A binder for this site on a Paenibacillus beta-hydroxyacyl-ACP dehydratase faces mixed chemistry. Aromatic and aliphatic side chains lie beside an acid, a base and backbone groups, and covering the greasy parts risks stripping water from the polar ones. Every structure and binding outcome here is computed rather than measured.

Target sequence: MPVRSIFTPGHILPGPKPWILVDRVLDTVSVAQISTCKLISASDYFLQGHFQHYSVYPGVLLIEGIRQSLYLWLSRRTPDPHAIELRDMQVRFLTPAVPGDVIRYDITVQGSSEKGSFGRISATGTVDAKVVLTFQAACNLGEIKAENLSG

Starting design: SEKKEKLRKILEEFKEKVRKAKSKEEAKEALKDFKNEVKENFGDSKGLSDEELDQITVEIFESLDGMSKLSPPLKLFLKLGVIIIVYHAFQ

Predicted starting complex, target first:
Amino acid sequence: MPVRSIFTPGHILPGPKPWILVDRVLDTVSVAQISTCKLISASDYFLQGHFQHYSVYPGVLLIEGIRQSLYLWLSRRTPDPHAIELRDMQVRFLTPAVPGDVIRYDITVQGSSEKGSFGRISATGTVDAKVVLTFQAACNLGEIKAENLSG
Amino acid sequence: SEKKEKLRKILEEFKEKVRKAKSKEEAKEALKDFKNEVKENFGDSKGLSDEELDQITVEIFESLDGMSKLSPPLKLFLKLGVIIIVYHAFQ
């Protein structure tokens, strides 16, 4: 393994430390794609105290991980990235994720064929190649056209 | 279901308290009130299936993401706090 970057998602994401839901950006990033991962620990804040009787990683935290991954994608394209808004979400939860799992997010930005601030994105979350969720939404990516992402 | 409709009403009360809050501390107090309301109304209830829980929590997430005039860190704190309380009550 090459030496990992010292600039982790926690250095870039604006939220407080306990709410950083992406651990690493993976080396599959392209102009229209980003891949990230999150390690689910039994000692994660979300599992302590409030989730003592619940052993499954909440599905909405996967959605938040995708939103944070989009922020990381945007931050590579501008020094002043804006907050990511998701609208018109279509979500399917296929298998549960549990402590000990590593969630991989693979996100594709598809852009819009129309002028506007919102484009389309799609994502999958996987654990050991099994799909945990599929996700599609509109996202405020600025004026990103599909033709500019193919390139 | 009757549980989901009651939870939606409690959620709307939470959102109104947050909208009227004049400080971060008042907004955080709304979260404490939400926790207490959920405990009072669902403390002895049987849980929801994983599918039902995922459905209602995505609905809640979208509803709370639409709250305006909150700083991004505070909005995230409140959104995830509400979600944690709901999972605890119905799992």
């Amino acid at each position: 393994m090459p030496v990992r970057s010292i600039f982790t998602p926690g250095h870039i994401l604006p939220g407080p430390k306990p709410w950083i839901l992406v651990d690493r950006v993976l080396d599959t990033v392209s102009v229209a794609q980003i891949s990230t991962c999150k390690l689910i620990s039994a000692s994660d804040y979300f599992l302590q105290g409030h989730f003592q009787h619940y052993s499954v990683y909440p599905g909405v935290l996967l959605i938040e991980g995708i939103r944070q991954s989009l922020y990381l994608w945007l931050s590579r394209r501008t020094p002043d990235p804006h907050a990511i808004e998701l609208r018109d979400m279509q979500v399917r939860f296929l298998t549960p994720a549990v402590p000990g799992d590593v969630i991989r997010y693979d996100i594709t930005v598809q852009g819009s064929s129309e002028k506007g601030s919102f484009g389309r994105i799609s994502a999958t979350g996987t654990v050991d190649a099994k799909v945990v969720l599929t996700f599609q939404a509109a996202c405020n990516l600025g004026e990103i056209k599909a033709e500019n992402l193919s390139g | 279901s009757e549980k989901k409709e009651k939870l939606r009403k409690i959620l709307e009360e939470f959102k109104e308290k947050v909208r009227k809050a004049k400080s971060k501390e008042e907004a955080k107090e709304a979260l404490k009130d939400f926790k207490n309301e959920v405990k009072e109304n669902f403390g002895d209830s049987k849980g929801l299936s994983d599918e039902e829980l995922d459905q209602i929590t995505v609905e809640i997430f979208e509803s709370l993401d639409g709250m305006s005039k909150l700083s991004p860190p505070l909005k995230l704190f409140l959104k995830l706090g509400v979600i944690i309380i709901v999972y605890h009550a119905f799992q």

The 91-residue minibinder meets the target through its third and fourth helices. Each candidate carries mutations made in the incumbent, the best binder so far, and is compared with it.

## Candidate 1: P73E

Binder Pro73, in helix 4, only grazes target Pro16. P73E is probably indistinguishable from the incumbent in predicted binding. The glutamate finds no steady partner, and the pose shifts, trading some contacts for others. This position seems to contribute little, and the starting design stays.

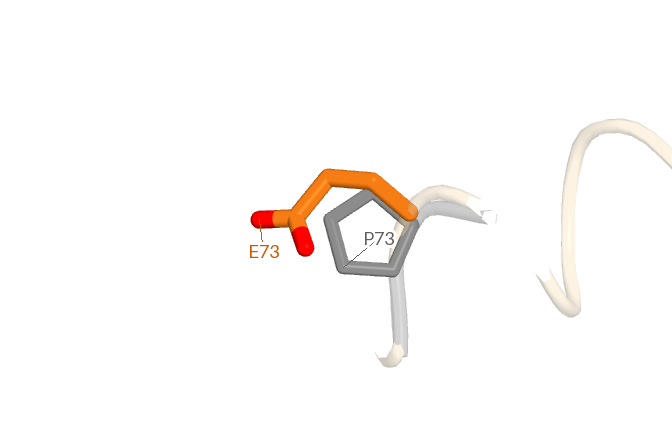
P73E, with the old binder laid onto the new pose and no target residue near enough to draw; close-ups show old side chains gray, new ones orange and target residues blue. Dashes in these pictures mark polar contacts in a single prediction; the description keeps to bonds found in a majority of the models.

## Candidate 2: F77L

Binder Phe77, in helix 4, rests against target Trp19. The predicted effect of F77L is neutral, and it is not kept. Leucine reaches the same tryptophan, suggesting that an aromatic ring is unnecessary here. Elsewhere, binder His88 gains a hydrogen bond to target His50, while binder Ile84 loses some packing.

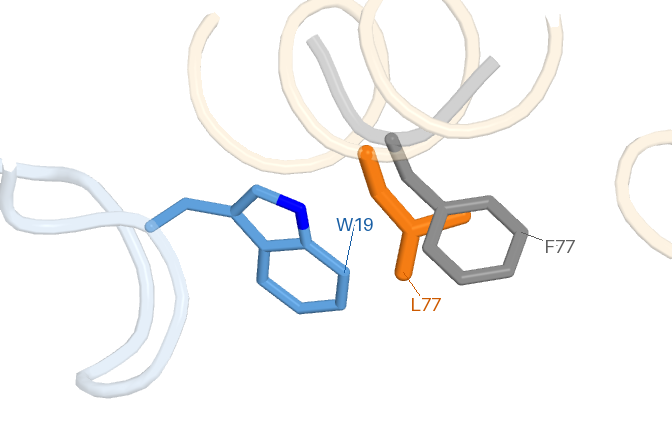
F77L beside target Trp19.

## Candidate 3: D65A/Q91R

Binder Asp65, in helix 3, brushes target Leu86, and the terminal Gln91 lies against target Tyr54. Predicted binding decreases, and the pair is dropped. The variant cannot be placed reliably on the target, so contacts offer no explanation and neither mutation can be singled out.

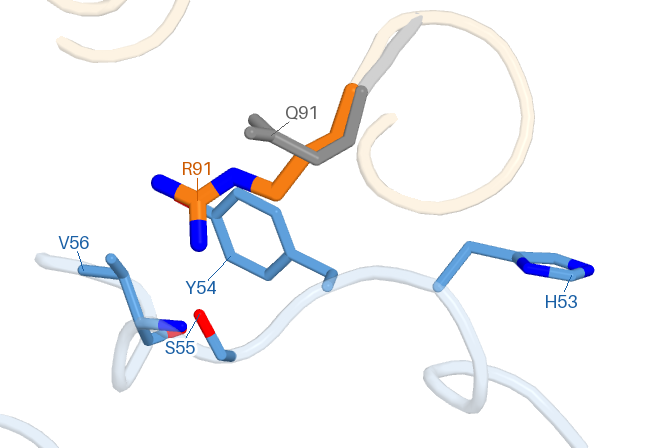
Q91R, laid onto the earlier design's pose, with target His53, Tyr54, Ser55 and Val56.

## Candidate 4: F61S/D65Q

Binder Phe61, in helix 3, covers target Val60, Ile63 and Glu64, while Asp65 has only its light touch on target Leu86. The variant is predicted to underperform the incumbent by a wide margin, with no dependable pose. Replacing a large ring with serine plausibly leaves a hydrophobic patch uncovered, though D65Q may share the blame.

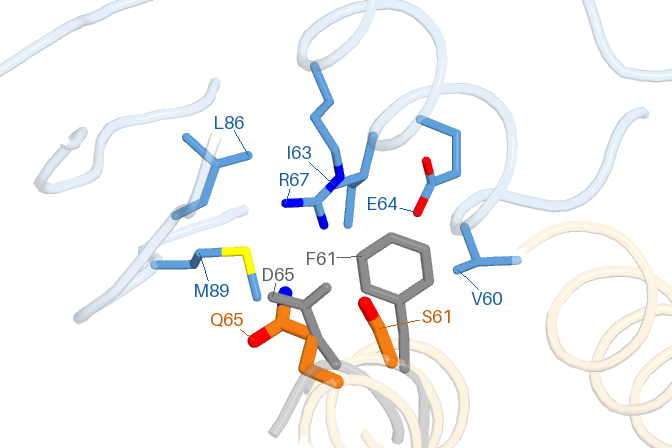
F61S/D65Q with target Val60, Ile63, Glu64, Arg67, Leu86 and Met89.

## Candidate 5: F61M

This mutation changes only binder Phe61, the ring over target Val60, Ile63 and Glu64. F61M is predicted to bind more loosely than the incumbent, and its placement is uncertain. Methionine is hydrophobic but flexible, so the patch may need the broad, rigid face of a ring. Phe61 stays.

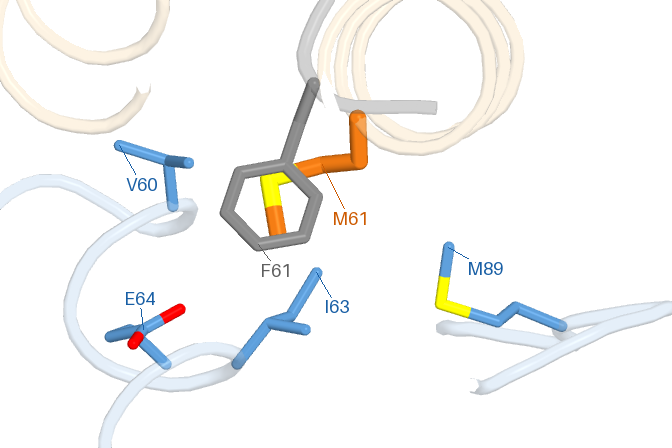
F61M with target Val60, Ile63, Glu64 and Met89.

## Candidate 6: T57F

Binder Thr57, in helix 3, makes marginal contact with target Val60. The computed effect of T57F is detrimental, and it is discarded. No trustworthy pose emerges, but a bulky, rigid ring may fit poorly in the space beside the valine.

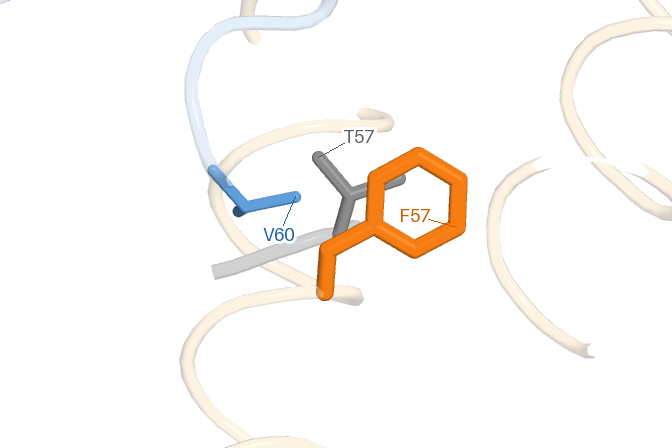
T57F beside target Val60.

## Candidate 7: D65F/I84T

Binder Asp65 skims target Leu86, and Ile84, in helix 4, nestles among target Trp19, Phe46, His50 and Phe51. Predicted binding falls sharply, leaving the incumbent in place. Without a reliable pose, the cause is open: threonine may be too small for that aromatic cluster, or the new phenylalanine may be disruptive.

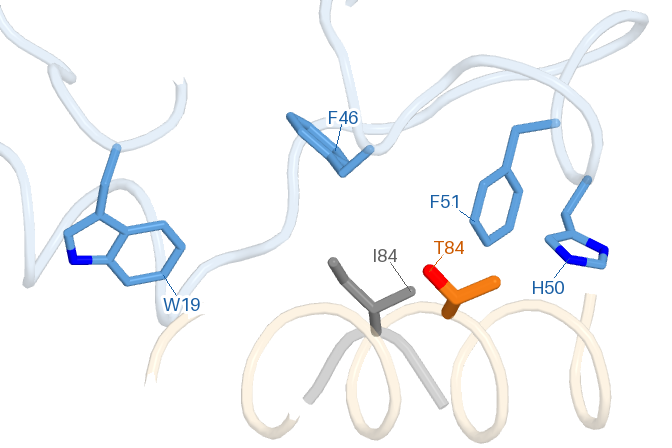
I84T with target Trp19, Phe46, His50 and Phe51.

## Candidate 8: D54L/L76Q

Binder Asp54, in helix 3, touches target Phe93, and Leu76, in helix 4, leans on target Trp19 and Glu64. The variant is expected to underperform the incumbent and is set aside. Its position on the target is unresolved. Losing a carboxylate at one site and hydrophobic cover at the other could each be costly.

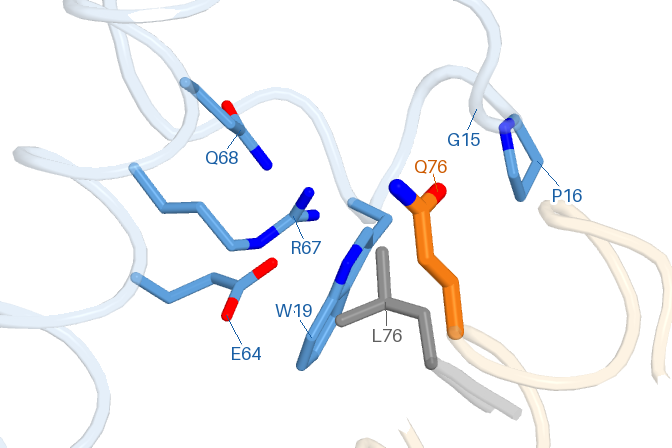
L76Q with target Pro16, Trp19, Glu64, Arg67 and Gln68.

## Candidate 9: T57L

Binder Thr57 sits just within reach of target Val60. T57L is predicted to bind more tightly and becomes the incumbent. Leucine packs properly against the valine, and binder Phe61 gains target Met89, although binder Ile84 loses target His50. Given the phenylalanine result, the likely requirement is a medium-sized aliphatic side chain that closes the gap without crowding. Leucine also suits a helix better than threonine does.

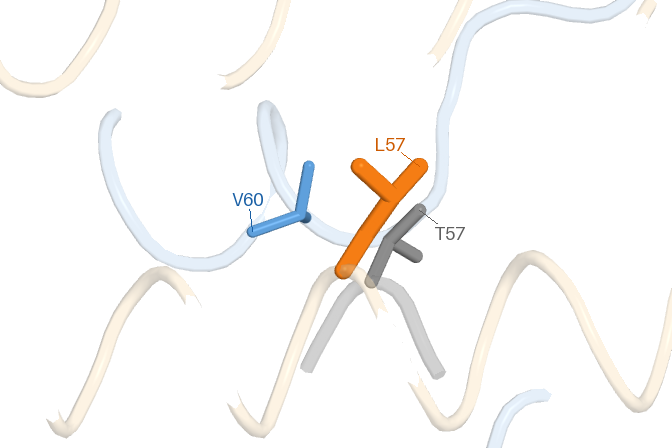
T57L beside target Val60.

## Candidate 10: K79T

In the incumbent, binder Lys79 in helix 4 forms a salt bridge with target Glu64 while lying near the like charge of target Arg67. The predicted effect of K79T is detrimental, so lysine stays. Threonine makes no lasting contact, and helix 4 loses packing on target Phe46 and His50. The salt bridge appears to be worth more than the nearby repulsion costs.

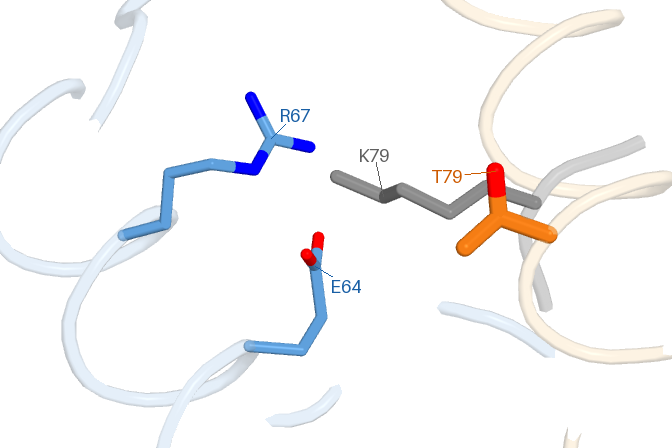
K79T with target Glu64 and Arg67.

## Candidate 11: D50S

Binder Asp50, in helix 3, has no stable contact with the target. Predicted binding increases, and D50S is carried forward. Serine itself merely grazes target Val56, but the pose shifts. Binder Asp54 now hydrogen-bonds to the backbone of target Gly59 and Val60, while helix 3 gives up packing on target Ile63 and Glu64.

The benefit is probably indirect. Removing a negative charge about one turn from Asp54 may let that carboxylate settle against the start of a target helix, where free backbone NH groups typically welcome an anion.

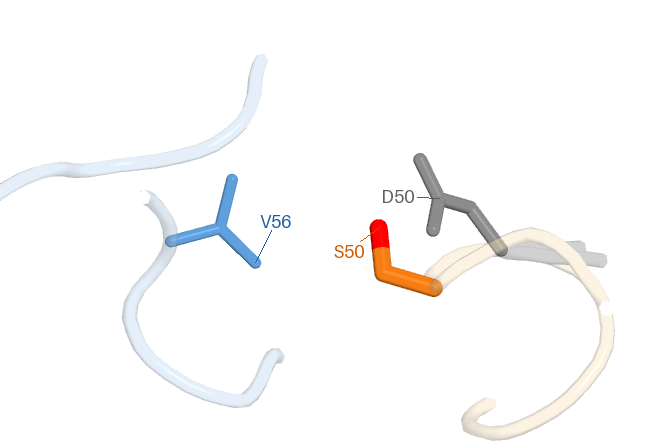
D50S beside target Val56.

## Candidate 12: I83T/I84H

In helix 4, binder Ile83 now contacts target Pro58, Val60 and Leu61, and Ile84 contacts target His50 and Phe51. The variant is predicted to outperform the incumbent and replaces it. Thr83 keeps only target Pro58, while His84 lies against target Phe46 and His50. Binder Phe61 regains target Glu64, and binder Glu62 loses a hydrogen bond to the backbone of target Met89.

A flat imidazole may suit the aromatic cluster, and the smaller threonine may give it room. Neither mutation is tested alone, so the credit belongs to the pair.

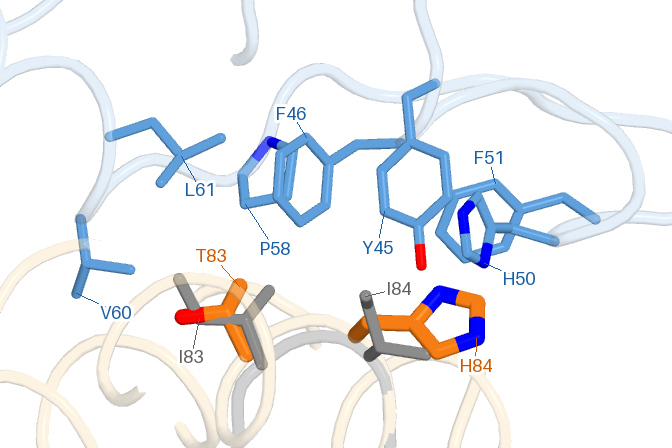
I83T/I84H with target Phe46, His50, Phe51, Pro58, Val60 and Leu61.

## Candidate 13: L76Y/L80R

Binder Leu76 lies on target Trp19 and Glu64, and Leu80, a turn further along helix 4, fits among target Trp19, Phe46 and Leu61. L76Y/L80R is expected to bind far more loosely and is dropped. Tyr76 reaches target Pro16, Pro18 and Trp19, while Arg80 ends up against target Tyr45 and Phe46. Despite these new contacts, putting a charge where leucine filled a hydrophobic hollow is likely expensive. The tyrosine's share cannot be separated.

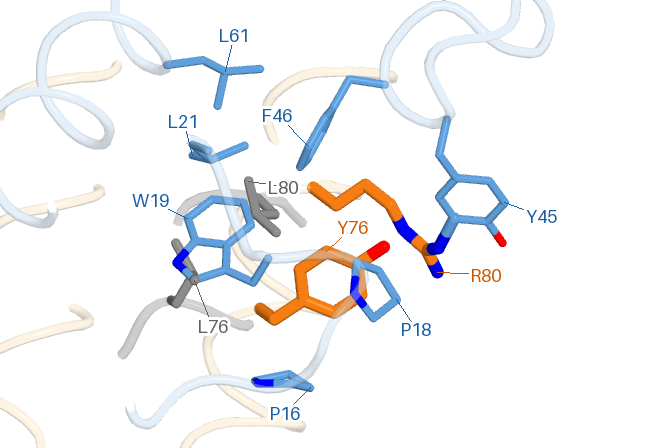
L76Y/L80R with target Pro16, Pro18, Trp19, Tyr45, Phe46 and Leu61.

## Candidate 14: D54Q

Binder Asp54 hydrogen-bonds to the backbone of target Gly59 and Val60, and packs against both residues and target Phe93. The computed effect of D54Q is strongly detrimental, so aspartate stays. Glutamine retains only the contact with target Phe93. The pose shifts, and binder Leu57, Lys79 and Thr83 lose packing too. A longer, neutral side chain apparently cannot reproduce the carboxylate's hold on the backbone.

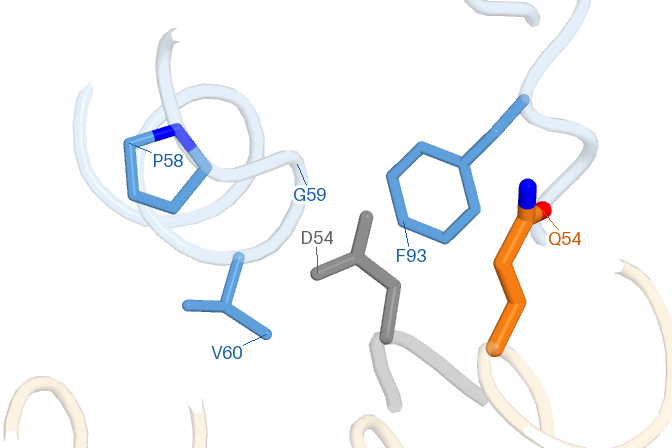
D54Q with target Pro58, Gly59, Val60 and Phe93.

## Candidate 15: Y87V

Binder Tyr87, near the end of helix 4, rests on target Pro58. Predicted binding drops steeply, and Y87V is discarded. Valine still touches the proline and binder His84 gains target Tyr45, but binder Asp54 loses its hydrogen bond and packing with target Val60. Aromatic rings pair well with proline, and this one may also steady the neighboring backbone interaction.

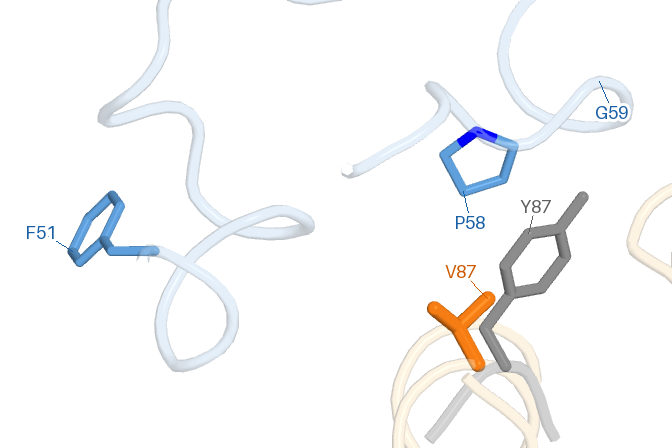
Y87V with target Phe51, Pro58 and Gly59.

## Candidate 16: D54H

The mutation replaces binder Asp54, which holds the backbone of target Gly59 and Val60 and touches target Phe93. The variant is predicted to underperform the incumbent severely. Histidine, like glutamine, keeps only target Phe93, and binder Phe61 and Lys79 lose packing on target Glu64. Polarity alone seems insufficient, and aspartate's short reach and negative charge may both matter.

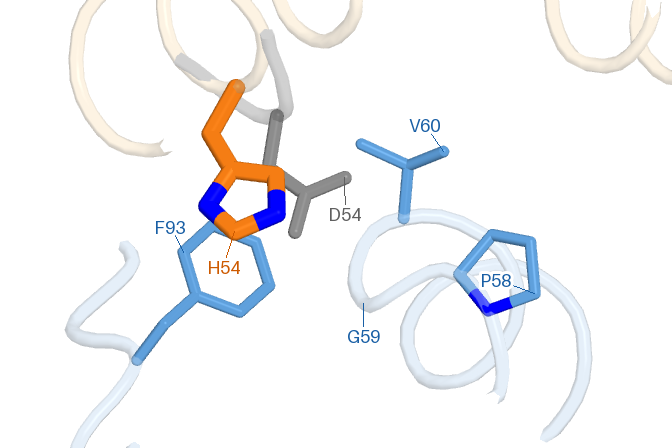
D54H with target Pro58, Gly59, Val60 and Phe93.

## The resulting design

The best design overall is candidate 12, carrying D50S/T57L/I83T/I84H. It is predicted to bind far better than the starting design, with a confidently modelled interface.

Final sequence: SEKKEKLRKILEEFKEKVRKAKSKEEAKEALKDFKNEVKENFGDSKGLSSEELDQILVEIFESLDGMSKLSPPLKLFLKLGVTHIVYHAFQ

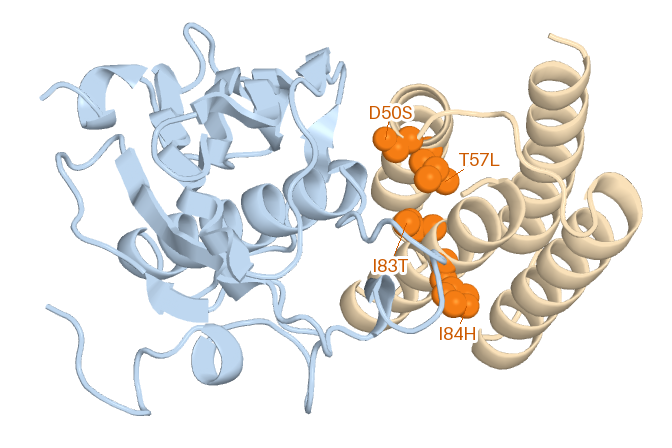
The final complex, with the target pale blue, the binder pale orange and side chains that differ from the start as orange spheres.

## What this target wants

On binder helix 3, the predictions favor aspartate at 54 to meet the backbone of target Gly59 and Val60, with serine in place of the acid at 50. They favor leucine at 57 and phenylalanine at 61 to cover target Val60.

On binder helix 4, they favor lysine at 79 for target Glu64 and tyrosine at 87 for target Pro58. Thr83 and His84 are favored as a pair, facing target Pro58, Phe46 and His50. Leucines at 76 and 80 look worth keeping against target Trp19, though they are only ever changed alongside another residue. Binder positions 73 and 77 tolerate the replacements tried.

The predictions argue against replacing binder Asp54, even with another polar residue, against phenylalanine at 57, and against giving up the rings at 61 and 87 or the lysine at 79. More tentatively, they disfavor a charge in the hydrophobic hollow at binder position 80.